Biochemist: The target is a ketosteroid isomerase homolog from Rheinheimera: MTTKQVCQPAESPLWQGEFSEQDKHDIEQLRAGQAAAIVAGDASAYAELCSDDIQLLIPSKELVSGKTAFLQVEQALFRSASFTGFEKQPALVVRSGDLAYEVGVQQVQIKNQADAAGVYAARQKYTHIFRCTRQGWRFAVLMSNPNE

The starting nanobody, numbered sequentially, is: QVQLVESGGGSVQAGGSLRLSCAASGQTSSINIVGWFRQAPGKEREGVAALNLQFGIKYYADSVKGRFTVSLDNAKNTVYLQMNSLKPEDTALYYCAASTRVFVRPGRPDEYDYWGQGTQVTVSA

The two are predicted to dock like this:
């Protein structure tokens, strides 16, 4: 048995707590589904990835609670702009019981539909909380803030 | 209803600096965009800078890029316009404006719902 091993970059994100491989896969699928829904402008598909009691925390805005309010807010957002890119770089995912939280950075590319020259990019830090439900993992809290 | 109050205007020599403040009160959670406009005598009102409060996106007119910086102090519900390297052509009445829309054309006054009374900036040669 050799003890020599080529040093490899740490896998990203760092997973802490009792994650099965299926848990990691399901959370990765949620992340991919979120990106796909945002880029498609599909608020209904996005809401399906969320628990019924989803909490959405938008900077400078009142708390948005529940799927109905979440759907209305996201529908209005997608009517005002096209999100031409959404990429997350999770750094850390931590599980305790039926809850897990993810911390990372994300980039959003936005085209303002009313302004042909209105193409923007935003960099954000985020904390997203997942809940393990009977239907599988779901987003329970979505919170992000811009980098200044 | 939202009220906007500008402050920080004054007179300065060319090359100097001023910092304008726009304090917001009332139903401020309805605001998504804060913009700065200016109007010199005999000229059209023009957009100077804007800040999207949700995404942090910043806009600057070409004439002020690199010299002006917009920023937010959440604790005070106040947006600042830091104006450096001021020129005589920056002389104008400066207005703070706010929009309830998540996205606007930042230099378009008709897309803003609330306006301050303005603060005078005078830059002498």
């Amino acid at each position: 048995m050799t003890t020599k091993q080529v040093c490899q970059p740490a896998e990203s994100p760092l997973w802490q707590g009792e994650f099965s491989e299926q848990d990691k896969h399901d959370i990765e699928q949620l992340r991919a589904g979120q990106a796909a829904a945002i880029v498609a402008g599909d608020a209904s598909a996005y809401a399906e990835l969320c628990s019924d009691d989803i909490q959405l925390l938008i900077p400078s805005k009142e708390l948005v609670s529940g799927k109905t309010a979440f759907l209305q807010v996201e529908q209005a957002l997608f009517r005002s702009a096209s999100f031409t890119g959404f990429e997350k770089q999770p750094a850390l995912v931590v599980r305790s019981g039926d809850l897990a939280y993810e911390v990372g950075v994300q980039q959003v590319q936005i085209k303002n539909q009313a302004d042909a020259a209105g193409v923007y990019a935003a960099r954000q830090k985020y904390t997203h909380i997942f809940r393990c439900t009977r239907q599988g993992w779901r987003f329970a809290v979505l919170m992000s803030n811009p980098n200044e | 209803q939202v009220q906007l109050v500008e402050s920080g205007g004054g007179s300065v020599q060319a090359g100097g600096s001023l910092r304008l403040s726009c304090a917001a009160s009332g139903q401020t959670s309805s605001i998504n965009i804060v913009g700065w406009f200016r109007q010199a005598p005999g000229k059209e009102r023009e957009g100077v800078a804007a800040l999207n409060l949700q995404f942090g996106i910043k806009y600057y007119a070409d004439s002020v890029k690199g010299r002006f910086t917009v920023s937010l102090d959440n604790a005070k519900n106040t947006v600042y316009l830091q104006m450096n390297s001021l020129k005589p052509e920056d002389t104008a009445l400066y207005y703070c404006a706010a929009s309830t829309r998540v996205f606007v054309r930042p230099g378009r006054p008709d897309e803003y719902d609330y306006w301050g009374q303005g603060t005078q900036v005078t830059v002498s040669a």

Structural biologist: Every structure and binding outcome here is a prediction, with no measurement behind it.

Biochemist: The first candidate carries Phe55→Met and Lys58→Gln in the binder's CDR2. Phe55 rests against the target's Leu77, Phe83 and Ile110, while Lys58 has no steady contact. Is predicted binding weaker or stronger?

Structural biologist: Much weaker, most likely, and no reliable pose emerges. That hydrophobic patch may prefer a rigid ring to flexible methionine, but the substitutions cannot be separated.

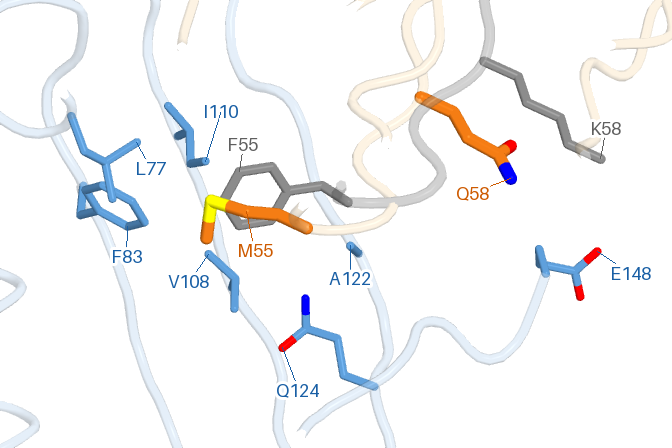
Phe55→Met and Lys58→Gln near target Leu77, Phe83 and Ile110, with old side chains gray, new ones orange and target residues blue. The close-ups each come from a single predicted structure, whose polar contacts are dashed; the text goes by what most predictions agree on, which may be fewer bonds.

Biochemist: Next come Arg105→Asn, Gly107→Ser and Glu111→Asp in CDR3. Only Arg105 has steady contacts, with target Ala114 and Asp115. Does predicted binding survive intact?

Structural biologist: Yes, and it improves, making this the parent sequence. Asn105 keeps the Asp115 contact, and the binder's Phe103 gains target Ser80, Asn112 and Tyr120. The loop may settle better, though no single substitution can take credit.

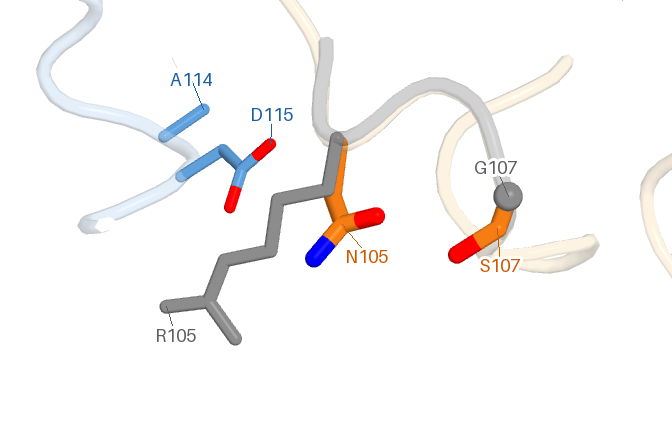
Arg105→Asn and Gly107→Ser beside target Ala114 and Asp115.

Biochemist: Take Phe103→His with Arg108→Tyr. Phe103 lies among target Leu77, Ser80, Ala81, Ile110, Asn112 and Tyr120; Arg108 grazes Ala114. Would this be expected to bind less well?

Structural biologist: Yes, far less well, with no convincing pose. I suspect the histidine, since its predecessor has much more contact to lose.

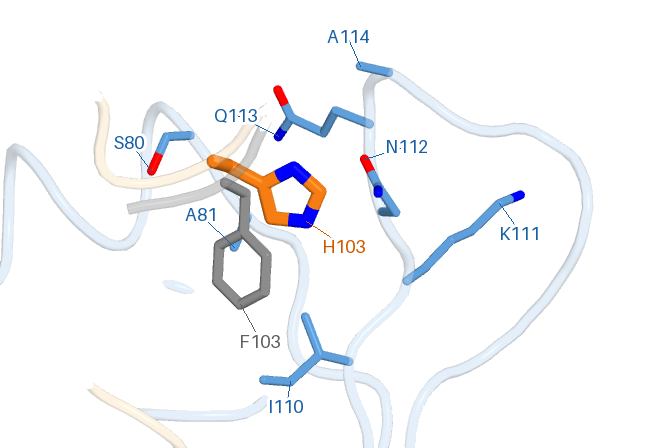
Phe103→His near target Ser80, Ala81, Ile110 and Asn112.

Biochemist: Predict the consequence of Phe103→His alone, at that same site, for target engagement.

Structural biologist: Probably far weaker engagement, again without a dependable pose, so histidine is enough to do the damage. Its smaller, more polar ring presumably suits target Ala81, Ile110 and Tyr120 poorly.

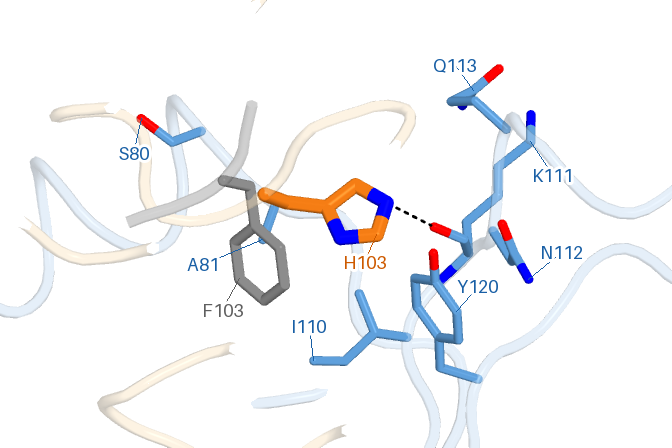
Phe103→His amid target Ala81, Ile110 and Tyr120.

Biochemist: The binder's Asn105 leans on target Asp115. Would Asn105→Tyr make predicted binding weaker or stronger?

Structural biologist: Weaker, most likely. Tyrosine still meets Asp115, but the binder's Phe103 loses target Tyr120. The added bulk may nudge CDR3 out of position.

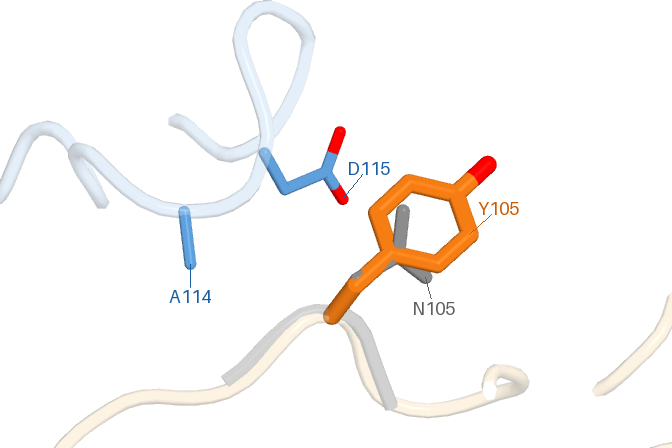
Asn105→Tyr beside target Ala114 and Asp115.

Biochemist: Now Asn32→Asp in CDR1 and Val102→Phe in CDR3. Asn32 just brushes target Lys61, and Val102 touches Leu77. Does modelled binding stay intact?

Structural biologist: Yes, and it improves, so both enter the parent sequence. Asp32 forms a salt bridge with Lys61, while Phe102 spans target Lys61, Ala76 and Leu77. Either the charge pairing or the broader hydrophobic contact could be responsible.

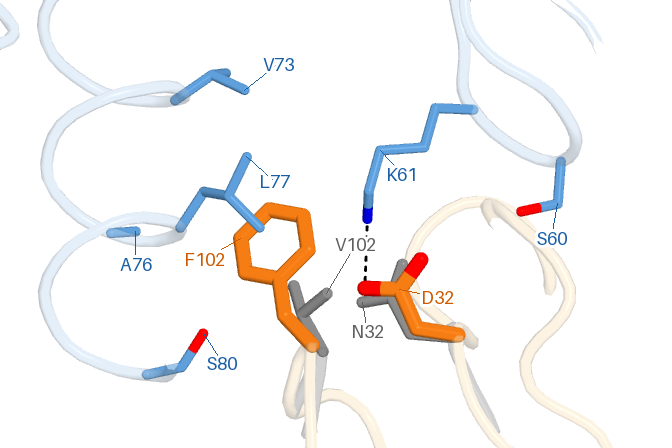
Val102→Phe and Asn32→Asp near target Lys61, Ala76 and Leu77.

Biochemist: Consider Phe102→Leu with Asn105→Ser, replacing that ring and the asparagine against target Asp115. Is it predicted to bind less well?

Structural biologist: Yes, less well. Leu102 retains only target Leu77, Ser105 skims Ala114 and Asp115, and the binder's Phe103 loses Tyr120. A new backbone hydrogen bond from binder Ser29 to target Lys61 apparently cannot offset the thinner packing.

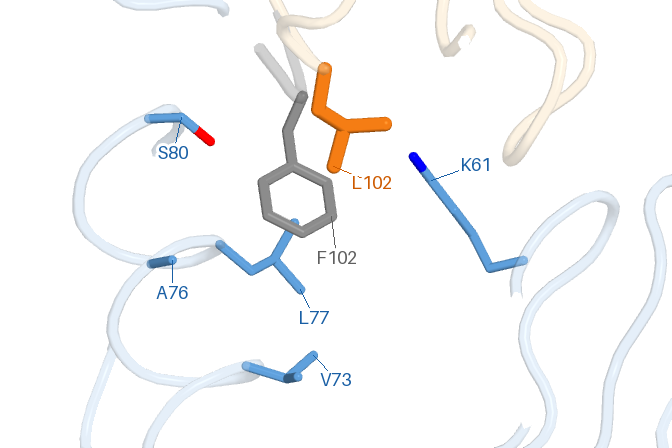
Phe102→Leu near target Lys61, Ala76 and Leu77.

Biochemist: Phe55 contacts target Leu77, Phe83, Ile110 and Gln124, Val104 makes a backbone hydrogen bond with Asn112, and Asn105 touches Asp115. What do you predict for Phe55→Tyr, Val104→Ile and Asn105→Asp together?

Structural biologist: Probably far weaker engagement, and no trustworthy pose. Tyrosine may bury a hydroxyl in a greasy patch, and aspartate may repel target Asp115, but neither effect is isolated.

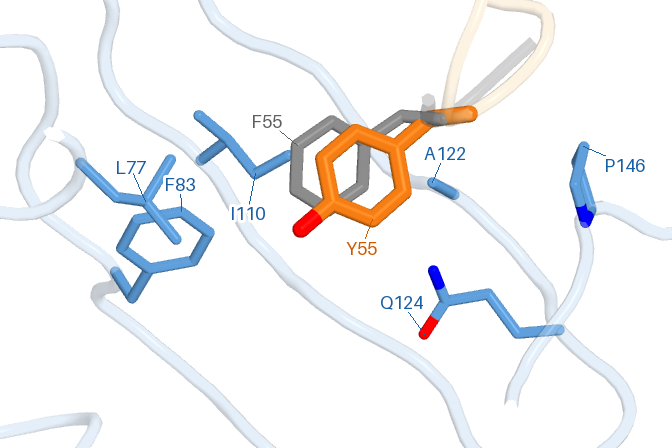
Phe55→Tyr, overlaid on the parent's pose, near target Leu77, Phe83 and Ile110.

Biochemist: Another candidate combines Ser30→Arg, Asn105→Tyr and Arg108→Ile. Ser30 grazes target Lys61, Asn105 meets Asp115, and Arg108 brushes Ala114. Weaker or stronger in the prediction?

Structural biologist: Much weaker, most likely. Arg30 still only grazes Lys61, and Ile108 has no steady partner. Tyr105 hydrogen-bonds to the target's Ala114 backbone and Phe102 gains Ala81, but Phe55 loses Leu77, Phe102 loses Ala76 and Phe103 loses Ser80. Disturbing the binder's three rings seems to outweigh the gains.

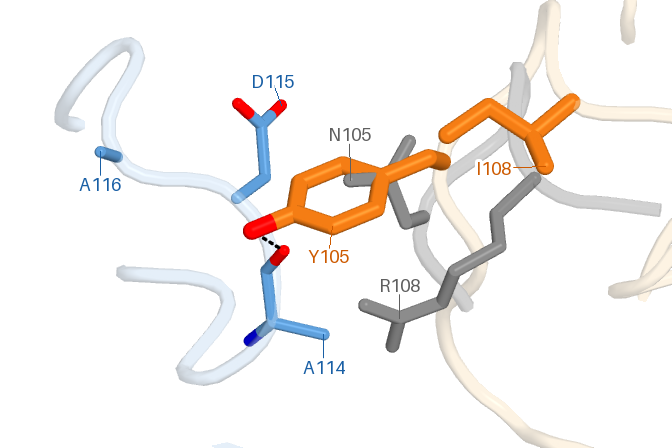
Asn105→Tyr and Arg108→Ile beside target Ala114 and Asp115.

Biochemist: The binder's Phe103 sits against target Ser80, Ala81, Ile110, Asn112 and Tyr120. Does predicted binding survive Phe103→Ile intact?

Structural biologist: No, it weakens greatly. Isoleucine reaches only Ile110 and Tyr120. The binder's Phe102 trades target Ala76 for Ala81 and Ile110, and Phe55 loses Leu77. Hydrophobicity alone appears insufficient without the ring's size and flat shape.

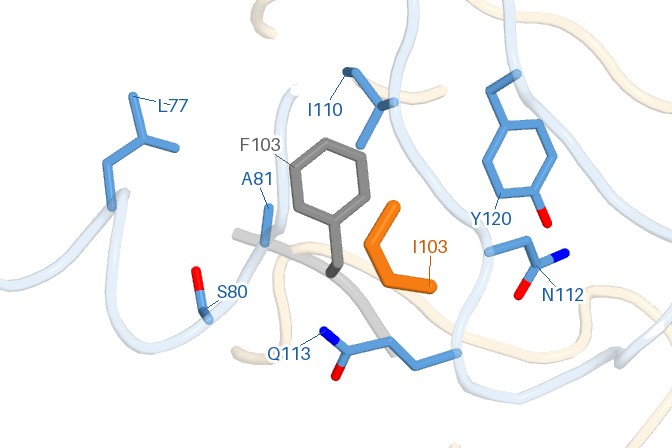
Phe103→Ile among target Ala81, Ile110 and Tyr120.

Biochemist: The binder's Asp32 has its salt bridge with target Lys61. Would reverting it, Asp32→Asn, be expected to bind less well?

Structural biologist: No, it is predicted to bind better, and becomes the parent sequence. Asn32 nestles against target Ser60 and hydrogen-bonds to it, and binder Thr100 gains a backbone hydrogen bond with Lys61, though binder Gln54 loses target Ile58. The salt bridge may not repay the cost of stripping water from its charges. This also points to Phe102 as the source of the earlier gain.

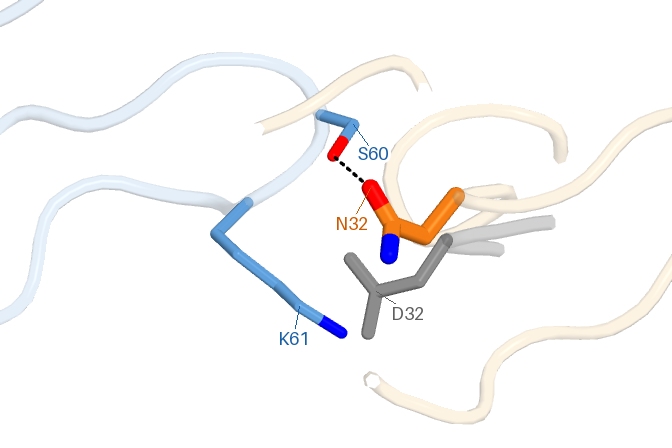
Asp32→Asn beside target Ser60 and Lys61.

Biochemist: The binder's Phe102 still covers target Lys61, Ala76 and Leu77. Predict the consequence of Phe102→Leu by itself.

Structural biologist: Probably weaker engagement. Leucine keeps Ala76 and Leu77 but misses Lys61. In CDR1, Ser29 and Asn32 give up their hydrogen bonds to target Glu62 and Ser60, respectively, and both bond to Lys61. The larger ring may help hold this edge of the interface in register.

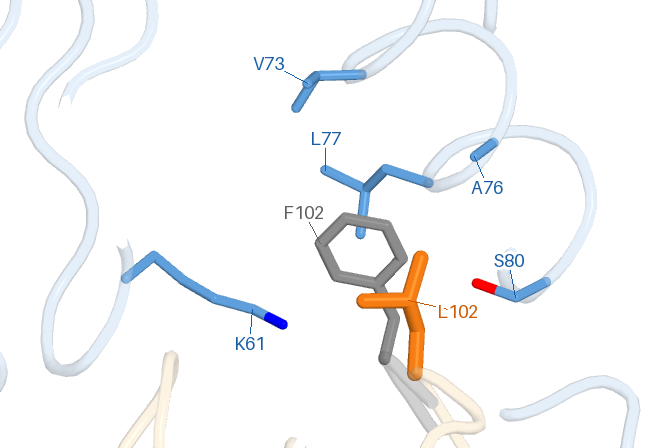
Phe102→Leu alongside target Lys61, Ala76 and Leu77.

Biochemist: Take Phe55→Asn with Phe103→Met. Phe55 now touches target Leu77, Phe83, Val108, Ile110 and Ala122, while Phe103 keeps its site by Ala81 and Tyr120. Is modelled binding weaker or stronger?

Structural biologist: Much weaker, most likely, with no credible pose. Asparagine is a poor chemical match for that nonpolar patch and methionine lacks a flat face, though their shares of the loss are unknown.

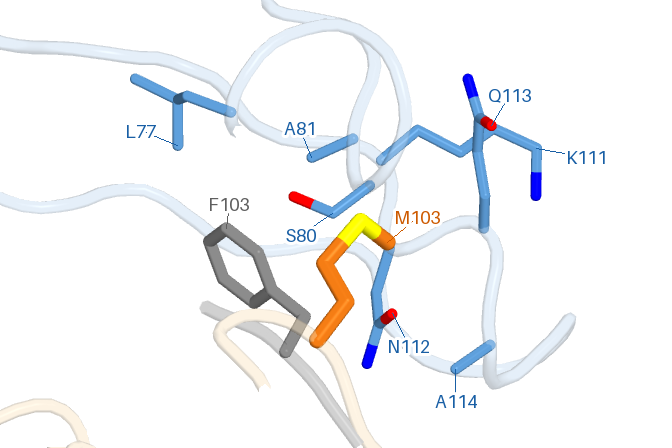
Phe103→Met, overlaid on the parent's pose, near target Ser80, Ala81 and Asn112.

Biochemist: Does predicted binding survive Phe102→Arg, replacing the ring against target Lys61, Ala76 and Leu77?

Structural biologist: No, it weakens sharply. Arginine keeps Leu77 and hydrogen-bonds to the target's Val73 backbone, but loses Lys61 and Ala76. CDR1 again loses its bonds to target Ser60 and Glu62. Arginine probably replaces the ring's packing poorly, and its charge may be unwelcome near Lys61.

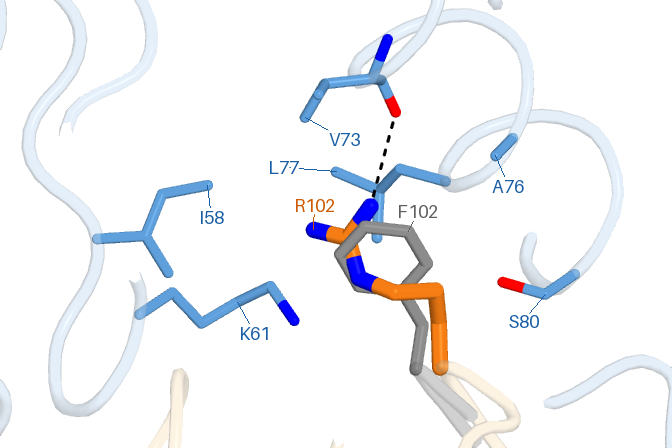
Phe102→Arg near target Lys61, Val73 and Leu77.

Biochemist: Consider Ser30→Arg with Phe103→Gly. Ser30 skims target Ser60 and Lys61; Phe103 contacts Ser80, Ala81, Ile110, Asn112 and Tyr120. Would this be expected to bind less well?

Structural biologist: Yes, far less well, and no reliable pose is found. Glycine would vacate the ring's site and loosen the loop, a plausible cause, although Arg30 may contribute.

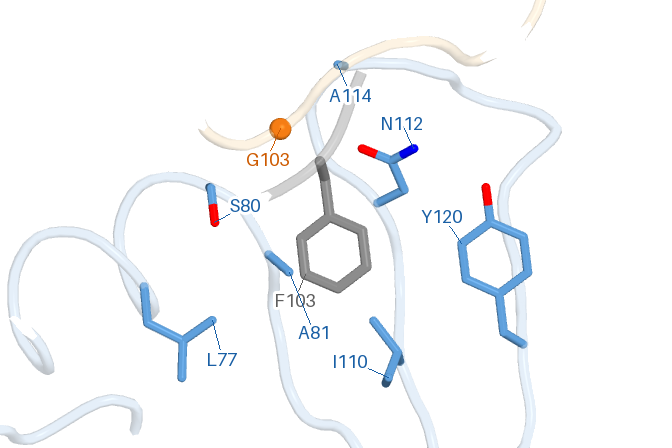
Phe103→Gly, overlaid on the parent's pose, amid target Ala81, Ile110 and Tyr120.

Biochemist: Which design comes out best overall?

Structural biologist: The one carrying Val102→Phe, Arg105→Asn, Gly107→Ser and Glu111→Asp, with Asn32 restored. Its interface is confidently modelled, and it is predicted to bind far better than the start: QVQLVESGGGSVQAGGSLRLSCAASGQTSSINIVGWFRQAPGKEREGVAALNLQFGIKYYADSVKGRFTVSLDNAKNTVYLQMNSLKPEDTALYYCAASTRFFVNPSRPDDYDYWGQGTQVTVSA

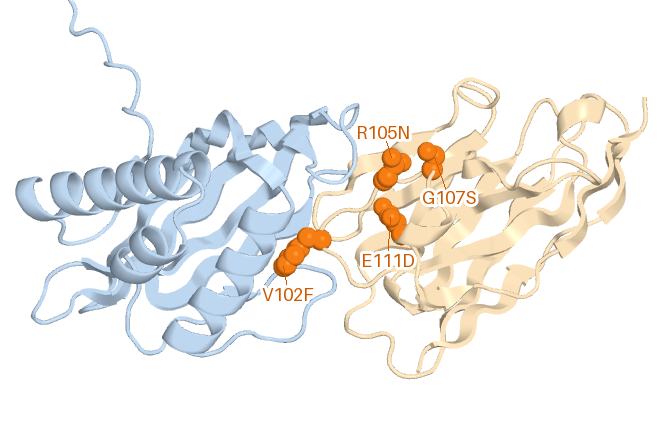
The final complex, with the target pale blue, the binder pale orange and side chains differing from the start as orange spheres.

Biochemist: What does this target want from a binder?

Structural biologist: The predictions favor three phenylalanines. The binder's Phe103 sits among target Ala81, Ile110 and Tyr120, where both histidine and isoleucine fare badly. Phe102 spans target Lys61, Ala76 and Leu77, outperforming valine, leucine and arginine. Phe55 covers the patch around target Phe83, though it is only ever replaced alongside other residues.

Around these rings, they favor neutral polar contacts: binder Asn32 with target Ser60, Asn105 against Asp115, and backbone hydrogen bonds from binder Thr100 and Val104 to target Lys61 and Asn112. They argue against shrinking the rings or making them polar, placing tyrosine at binder position 105, and counting on a new salt bridge or hydrogen bond to improve the interface as a whole.